Mutating a minibinder against a putative transcriptional regulator from Eubacterium cellulosolvens

The site on this putative transcriptional regulator from Eubacterium cellulosolvens posed a mixed chemical problem. Aromatic and aliphatic side chains offered surface to bury, but acidic residues and exposed loop backbone lay beside them, and burying such polar groups without partners is costly. All structures and binding effects described here were computed, not measured at the bench.

Target sequence: MSFIDYLDRRPIYEQIVDYYRQLILTGALESGEALPSVRKMAADLSINPNTIQKAYLILEKTGYIYAVRGRGNFVADISKIAEDQKETYRKQLEEAASLAADMGVSKEECMQILDRVYSEKTNQRGVGK

Starting binder, 72 residues: MSEKVKKLIKEFMDALPKSASKSERKIVRKMYENGFKGTSEYLVSPKLSKATRQFVINNAKEFRKRLREAEQ

Backbone model:
């Protein structure tokens, strides 16, 4: 099953960018790992090559991949980007909690939500702690 | 391949979602046997179900860490 959702509001190229960003930020793809060629990606997903090229260009411009002429596209070292993204998520969580508190959501309920979310992530892994 | 690495791969393979098909298990085993290198083409492949793909994504970093430890 493809990771592309044709019912999503996002254009296909944004879905590709978001997917690769998450693969890179979570460490599923290591620094220096090659991405599929535009042609192979387009064929595998049955998507216009120009859409793949646009997604790869955005990933390059935002520092997630780098191109090597004649060799292809490769995952960049994103250690600073990853730390900045974690900080963004920390701020978003704080803002959501503040709004929830303003609306009367208890601390206990927020903690139960976090427990559920983290339990779901652990169950999806199924290996290690 | 060392016995430590074989045991590690078995551990991760046994933890796959029970819904994972025989063909999916073959793909995932190849990914682990290759030291989880060059995985991008498999992670975008429509041949993996959403559940199997998410499991592999969620566990990739841990597998690499433990593989390095097993190879010491």
């Amino acid at each position: 099953m493809s990771f592309i959702d044709y019912l999503d509001r996002r254009p296909i190229y944004e879905q590709i960018v978001d997917y690769y960003r998450q693969l890179i930020l979570t460490g599923a793809l290591e620094s220096g790992e090659a991405l599929p060629s535009v042609r192979k990606m387009a064929a595998d997903l049955s998507i216009n090559p120009n859409t793949i090229q646009k997604a790869y260009l955005i990933l390059e411009k935002t520092g997630y991949i780098y191109a090597v002429r004649g060799r292809g596209n490769f995952v960049a070292d994103i250690s600073k980007i990853a730390e900045d993204q974690k900080e963004t998520y920390r701020k978003q969580l704080e803002e959501a909690a503040s709004l929830a508190a303003d609306m009367g959501v208890s601390k206990e309920e927020c903690m139960q939500i976090l427990d559920r979310v983290y339990s779901e992530k652990t169950n999806q892994r199924g290996v290690g702690k | 391949m060392s016995e430590k690495v074989k045991k590690l791969i078995k551990e991760f393979m046994d933890a796959l979602p029970k819904s994972a098909s025989k063909s999916e298990r073959k793909i995932v085993r190849k990914m682990y046997e290759n030291g989880f290198k060059g995985t991008s083409e498999y992670l975008v492949s429509p041949k993996l179900s959403k559940a199997t793909r998410q499991f592999v994504i969620n566990n990739a970093k841990e597998f690499r860490k433990r593989l390095r430890e097993a190879e010491q």

Each mutant was made from the template, the best design so far, and compared with it. Mutated residues always belong to the binder.

1. The mutant with methionine in place of Phe12 (helix 1) and valine in place of Ile57 (helix 4) was predicted to bind about as well as the template. Ile57 had rested against target Tyr19, Leu23 and Ala28; the shorter valine reached only Leu23. Binder positions 12 and 55 both lost target Val127. These contacts seemed dispensable, and the template was retained.

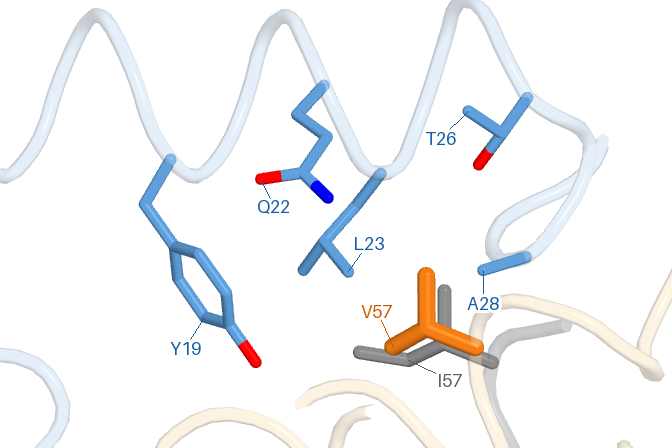
Valine in place of Ile57 near target Tyr19, Leu23 and Ala28, with the old side chain gray, the new one orange and target residues blue. Dashes in these pictures mark polar contacts in a single prediction; only those that persist from model to model count as bonds in the text.

2. With valine in place of both Phe36 and Ile57, and tryptophan in place of Ser49, predicted affinity held. Loop positions 36 and 49 only grazed the target before and after. Val57 again kept just target Leu23, suggesting that a smaller branched side chain sufficed. The template stood.

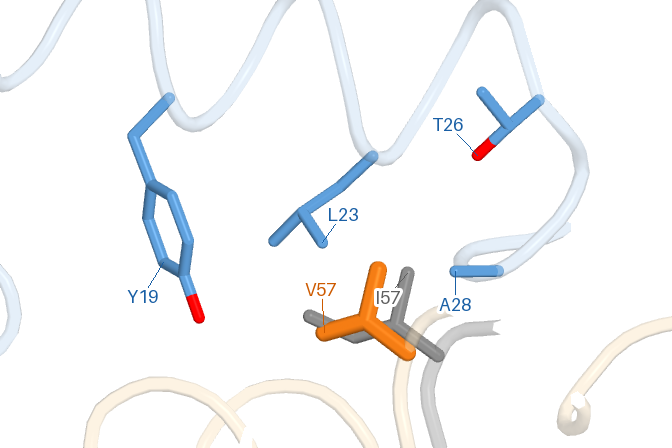
Valine in place of Ile57 beside target Tyr19, Leu23, Thr26 and Ala28.

3. Methionine in place of Leu43 (helix 3), with glutamine in place of Arg53 and lysine in place of Arg64 (both helix 4), was annotated as reducing predicted affinity. No reliable complex emerged. Leu43 had engaged target Tyr19 and Leu23, and Arg53 the backbone of target Met1. Arg64 had hydrogen-bonded to the backbone of target Gly27 and Ala28 while forming salt bridges with Glu30 and Glu33. Lysine keeps the charge but may not span that network, though no mutation was isolated.

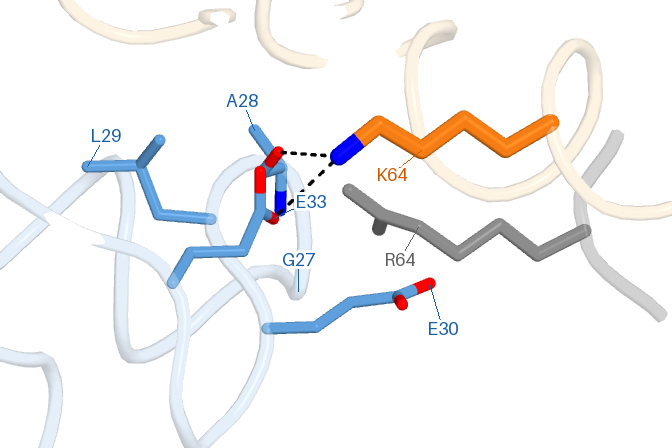
Lysine in place of Arg64 beside target Gly27, Ala28, Glu30 and Glu33.

4. The mutant with glutamate in place of Arg64 and proline in place of Arg68 was expected to bind far less avidly than the template. Its placement was uncertain. Glutamate would face the target glutamates that Arg64 had paired with. Arg68 had only brushed target Glu30, but proline could distort helix 4.

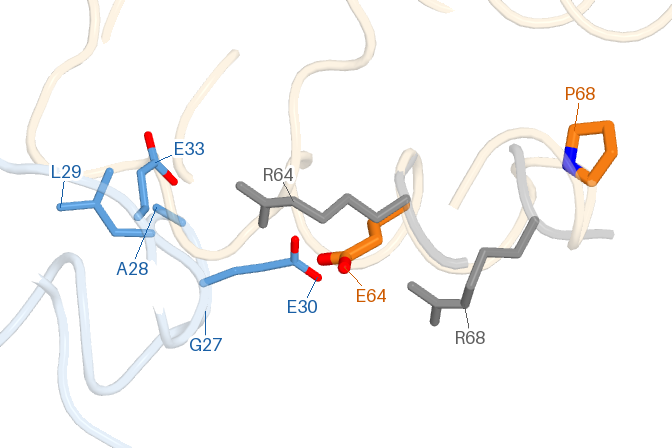
Glutamate and proline in place of Arg64 and Arg68, laid onto the earlier design's pose near target Glu30 and Glu33.

5. After serine was put in place of Pro46, tyrosine in place of Phe55 and methionine in place of Arg66, computed affinity was essentially unchanged. Ser46 preserved the loop's backbone hydrogen bond to target Met1, which apparently did not require proline. Position 55 traded target Val127 for packing and a hydrogen bond at Arg125, while position 66 lost a marginal contact. The template remained.

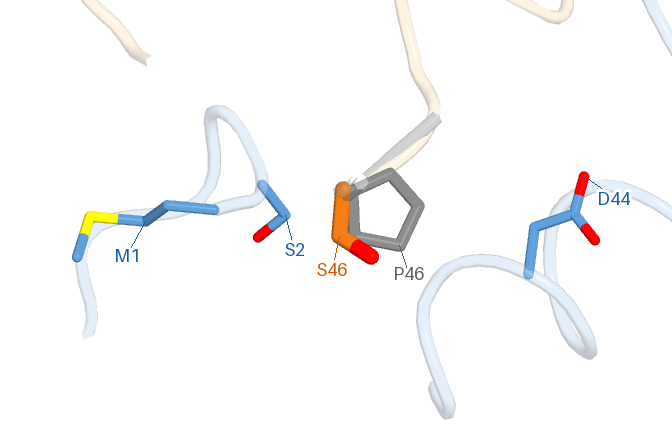
Serine in place of Pro46 near target Met1, Ser2 and Asp44.

6. Leucine in place of Val56 (helix 4) was annotated as enhancing predicted affinity. Neither residue touched the target steadily, but binder Arg53 gained a hydrogen bond to the backbone of target Ser2. Leucine suits helices better than valine, so it may have steadied this one. This mutant became the template.

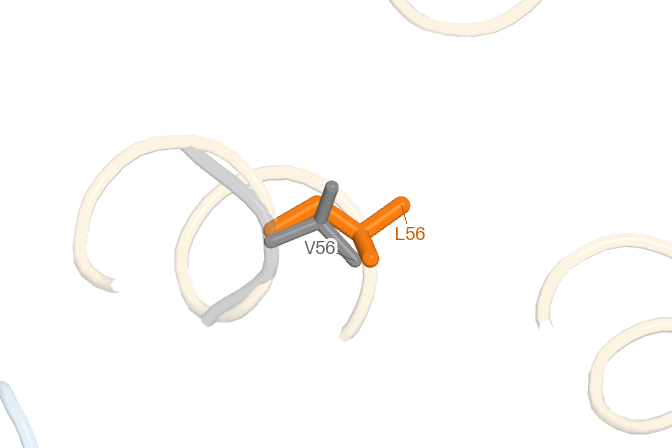
Leucine in place of Val56, with no target residue close enough to draw.

7. The mutant with lysine in place of Glu71 was predicted to bind much as the template did. This position, at the end of helix 4, had no lasting target contact with either charge. The mutation was not kept.

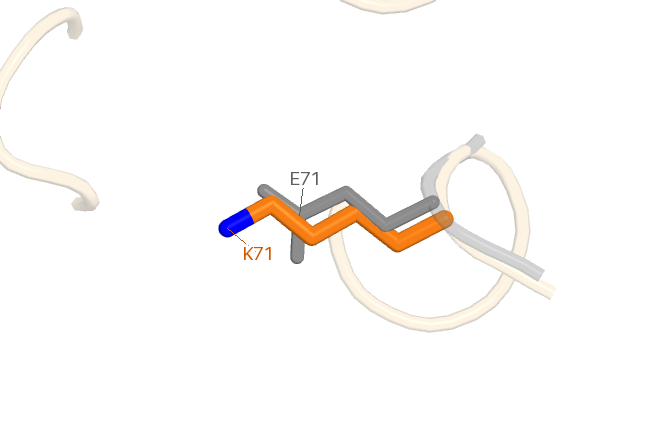
Lysine in place of Glu71, with no target residue near enough to show.

8. With lysine in place of Thr39, methionine in place of Pro46 and aspartate in place of Asn59, predicted affinity decreased. Lys39 (helix 3) replaced a hydrogen bond to target Glu33 with a salt bridge, and Met46 kept the loop's contacts. However, Asp59 (helix 4) lost target Arg125 and Val127, and binder Ser40 lost its backbone bond to Glu33. The losses may have outweighed the new ion pair.

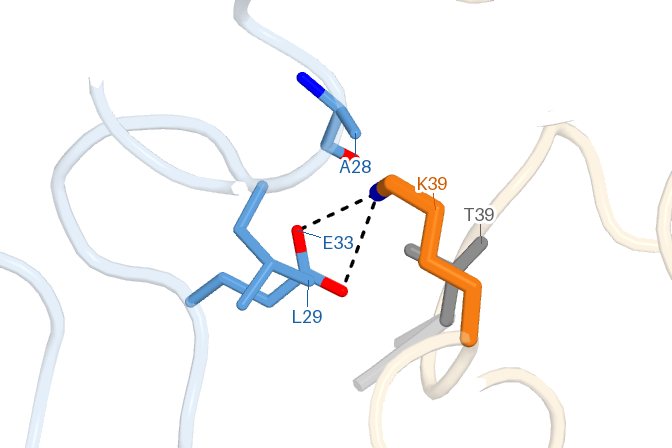
Lysine in place of Thr39 beside target Ala28, Leu29 and Glu33.

9. Tryptophan in place of Arg53, with aspartate in place of Glu62, was annotated as sharply reducing predicted affinity. The complex could not be modelled confidently. Arg53 had bonded to the backbone of target Met1 and Ser2 and lain against Phe3, a dual role a rigid indole probably could not fill. Glu62 had hardly met the target, making position 53 the likelier cause.

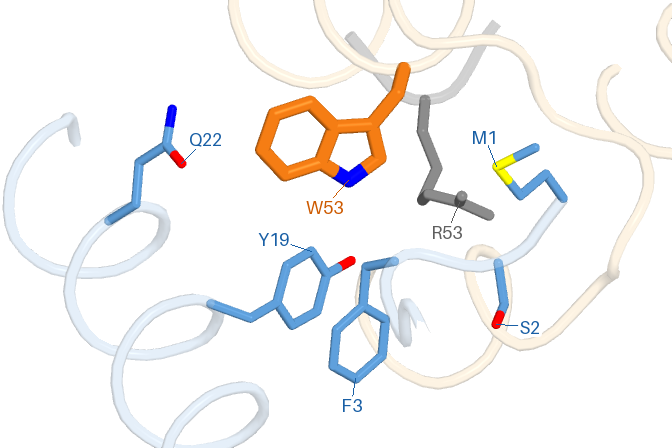
Tryptophan in place of Arg53 near target Met1, Ser2, Phe3 and Tyr19.

10. The mutant with glutamine in place of Phe12, leucine in place of Met31 (helix 2) and asparagine in place of Gly38 was expected to bind more avidly than the template. Gln12 gave up target Val127, position 31 stayed off the interface, and loop position 38 still only skimmed target Glu33. The contacts did not explain the gain. All three mutations entered the template.

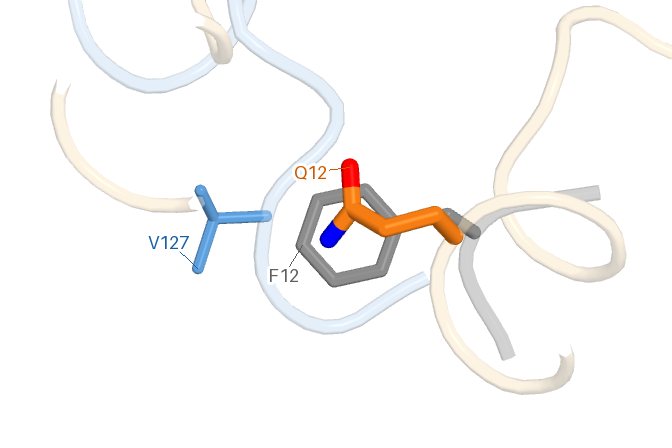
Glutamine in place of Phe12, shown with target Val127.

11. With asparagine in place of both Ser40 and Leu48, and aspartate in place of Lys47, modelled affinity fell steeply. Ser40 (helix 3) had hydrogen-bonded to target Tyr20 and Glu33 and nestled against Leu29. Asn40 kept these contacts and added Ala34 and Pro36, while loop positions 47 and 48 met target Met1 as before. Crowding at position 40 was possible, but the contacts showed no clear cause.

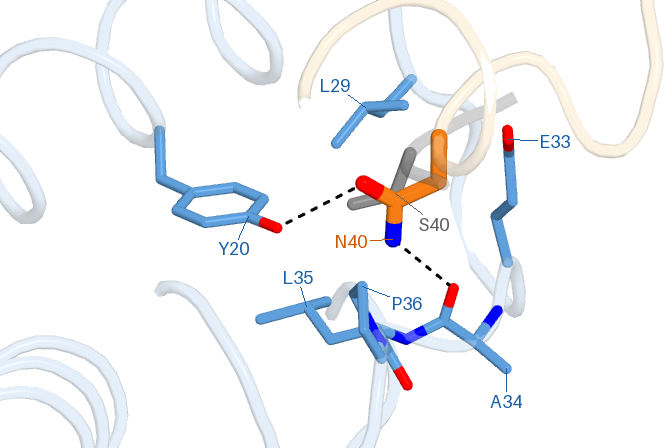
Asparagine in place of Ser40 among target Tyr20, Leu29, Ala34 and Pro36.

12. Methionine in place of Ser40, isoleucine in place of Ser45 and valine in place of Asn59 were together annotated as strongly reducing predicted affinity. No dependable binding arrangement was found. The new side chains could not reproduce the hydrogen bonds of Ser40 to target Tyr20 or Asn59 to target Arg125, and methionine may also have been too bulky. Loop residue Ser45 had been peripheral.

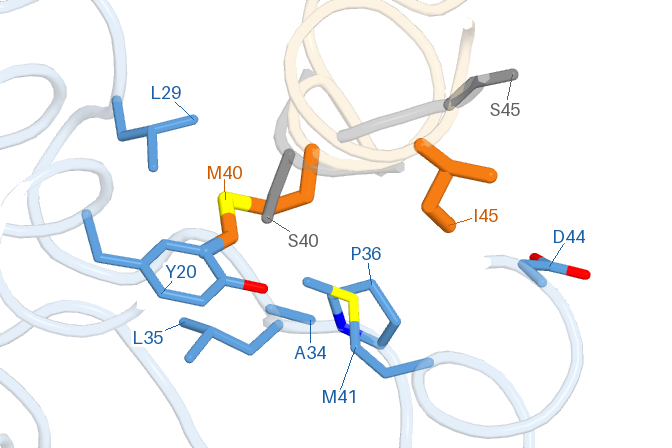
Methionine and isoleucine in place of Ser40 and Ser45, with target Tyr20, Leu29, Pro36 and Met41.

13. The mutant with glutamine in place of Ala15, asparagine in place of Ser40 and leucine in place of Val44 was predicted to bind far less avidly than the template. Val44 (helix 3) had sat among target Phe3, Tyr19, Tyr20 and Met41; leucine lost both tyrosines. Backbone bonds from binder positions 40, 43 and 46 also vanished, as though the larger residues had displaced the helix. Position 15 lost only a glancing contact.

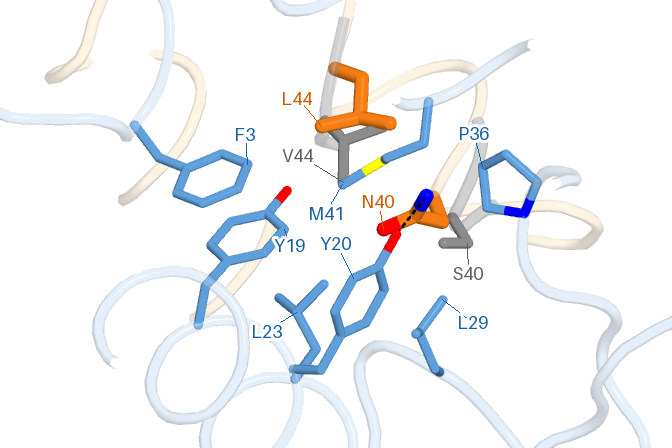
Asparagine and leucine in place of Ser40 and Val44, with target Phe3, Tyr19, Tyr20 and Met41.

14. With threonine in place of Ser40, arginine in place of Lys47 and methionine in place of Ile57, computed affinity dropped substantially. Thr40 touched more of the target but lost the hydrogen bond to Tyr20. Met57 exchanged target Tyr19 for Gln22 and Ala28, position 47 stayed marginal, and binder Leu48 lost its bond to target Met1. Even an extra methyl at position 40 may have been too much, although it was not tested alone.

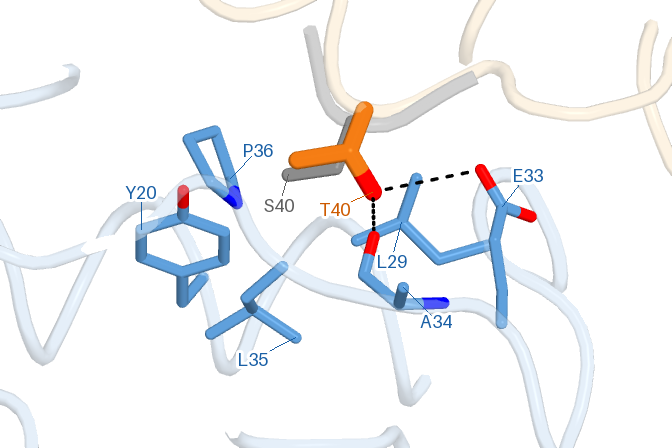
Threonine in place of Ser40 among target Tyr20, Leu29, Leu35 and Pro36.

15. Methionine in place of Phe36, with serine in place of Ala51 (helix 4), was annotated as enhancing predicted affinity. Position 36 shifted from grazing target Ala28 to grazing Glu33, position 51 made no steady contact, and binder Val44 lost target Tyr19. Nothing in these contacts accounted for the improvement. Both mutations were carried forward.

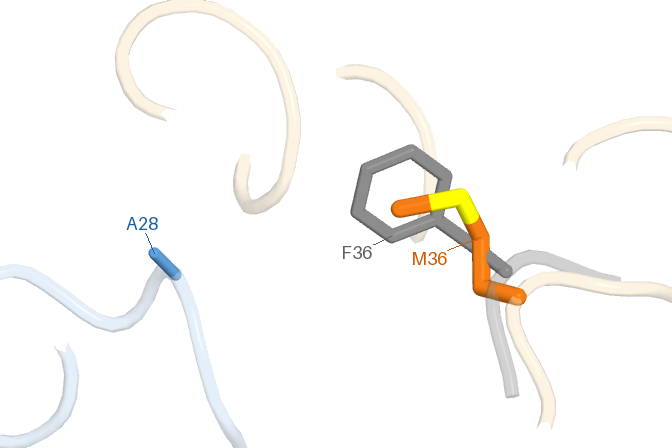
Methionine in place of Phe36, shown with target Ala28.

16. The mutant with leucine in place of both Val44 and Ala60, and lysine in place of Arg53, was expected to bind much less avidly than the template. Leu44 kept valine's partners and added target Tyr19, but Lys53 lost the hydrogen bond to target Met1, and Leu60 (helix 4) scarcely touched target Ala28, where alanine had packed. Binder Glu41 paired with target Lys40 but also approached the like-charged Asp44. Charge alone seemed insufficient at position 53, though the leucines may have contributed.

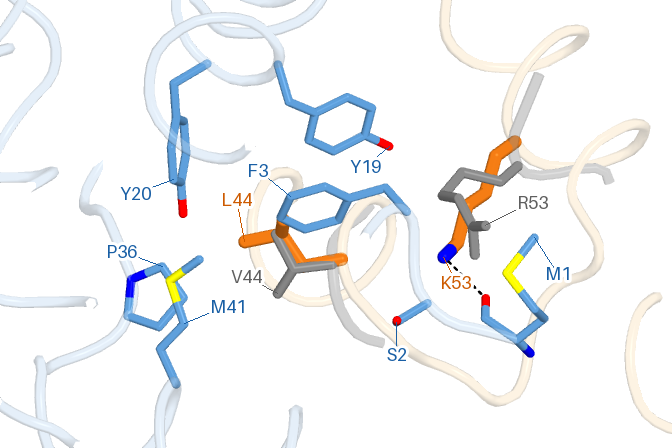
Leucine and lysine in place of Val44 and Arg53, with target Met1, Phe3, Tyr19 and Met41.

17. With leucine in place of Gln12, tryptophan in place of Leu48 and phenylalanine in place of Asn58, predicted affinity decreased greatly. Leu12 stayed clear of the target and Trp48 kept the backbone bond to target Met1. Phe58 (helix 4) traded a hydrogen bond to target Gln124 for packing there and at Arg125, plus a backbone bond. An aromatic ring may suit that polar patch poorly, but the cause remained unresolved.

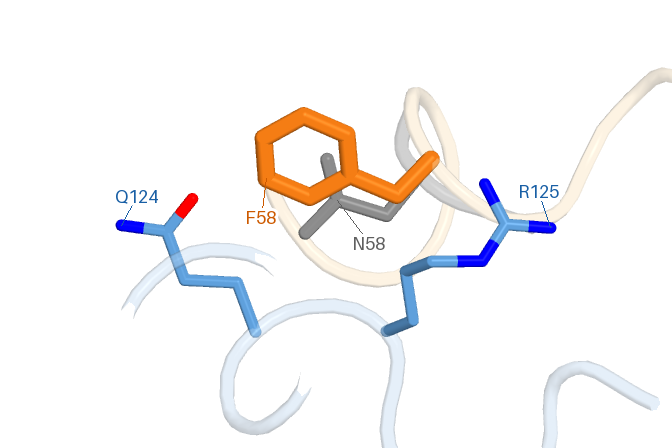
Phenylalanine in place of Asn58 beside target Gln124 and Arg125.

The best design was mutant 15, carrying Gln12, Leu31, Met36, Asn38, Ser51 and Leu56. It was predicted to bind far better than the start, with a confidently modelled interface, although none of these residues touched the target steadily.

Final binder: MSEKVKKLIKEQMDALPKSASKSERKIVRKLYENGMKNTSEYLVSPKLSKSTRQFLINNAKEFRKRLREAEQ

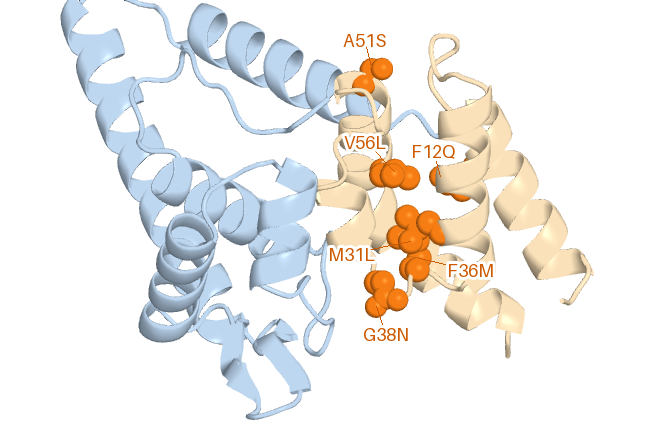
The whole final complex, with the target pale blue, the binder pale orange and side chains that differ from the start as orange spheres.

The predictions favored an interface carried by binder helices 3 and 4. Helix 3 needed compact side chains: serine at 40 to hydrogen-bond with target Tyr20, and valine at 44 among target Phe3, Tyr20 and Met41. Binder Leu43 and Ile57 covered target Leu23, with valine tolerated at 57, and the loop backbone at 46 and 48 held target Met1. Helix 4 did best with arginine at 53 for target Met1 and Phe3, arginine at 64 for the target's acidic loop from Gly27 to Glu33, asparagine at 58 for target Gln124, and alanine at 60 against target Ala28.

The predictions argued against enlarging positions 40 or 44 and against replacing Arg53 or Arg64, even with lysine, though these changes always came with others. Added contacts were no guarantee of higher predicted affinity; the gains came from positions at or beyond the edge of the interface.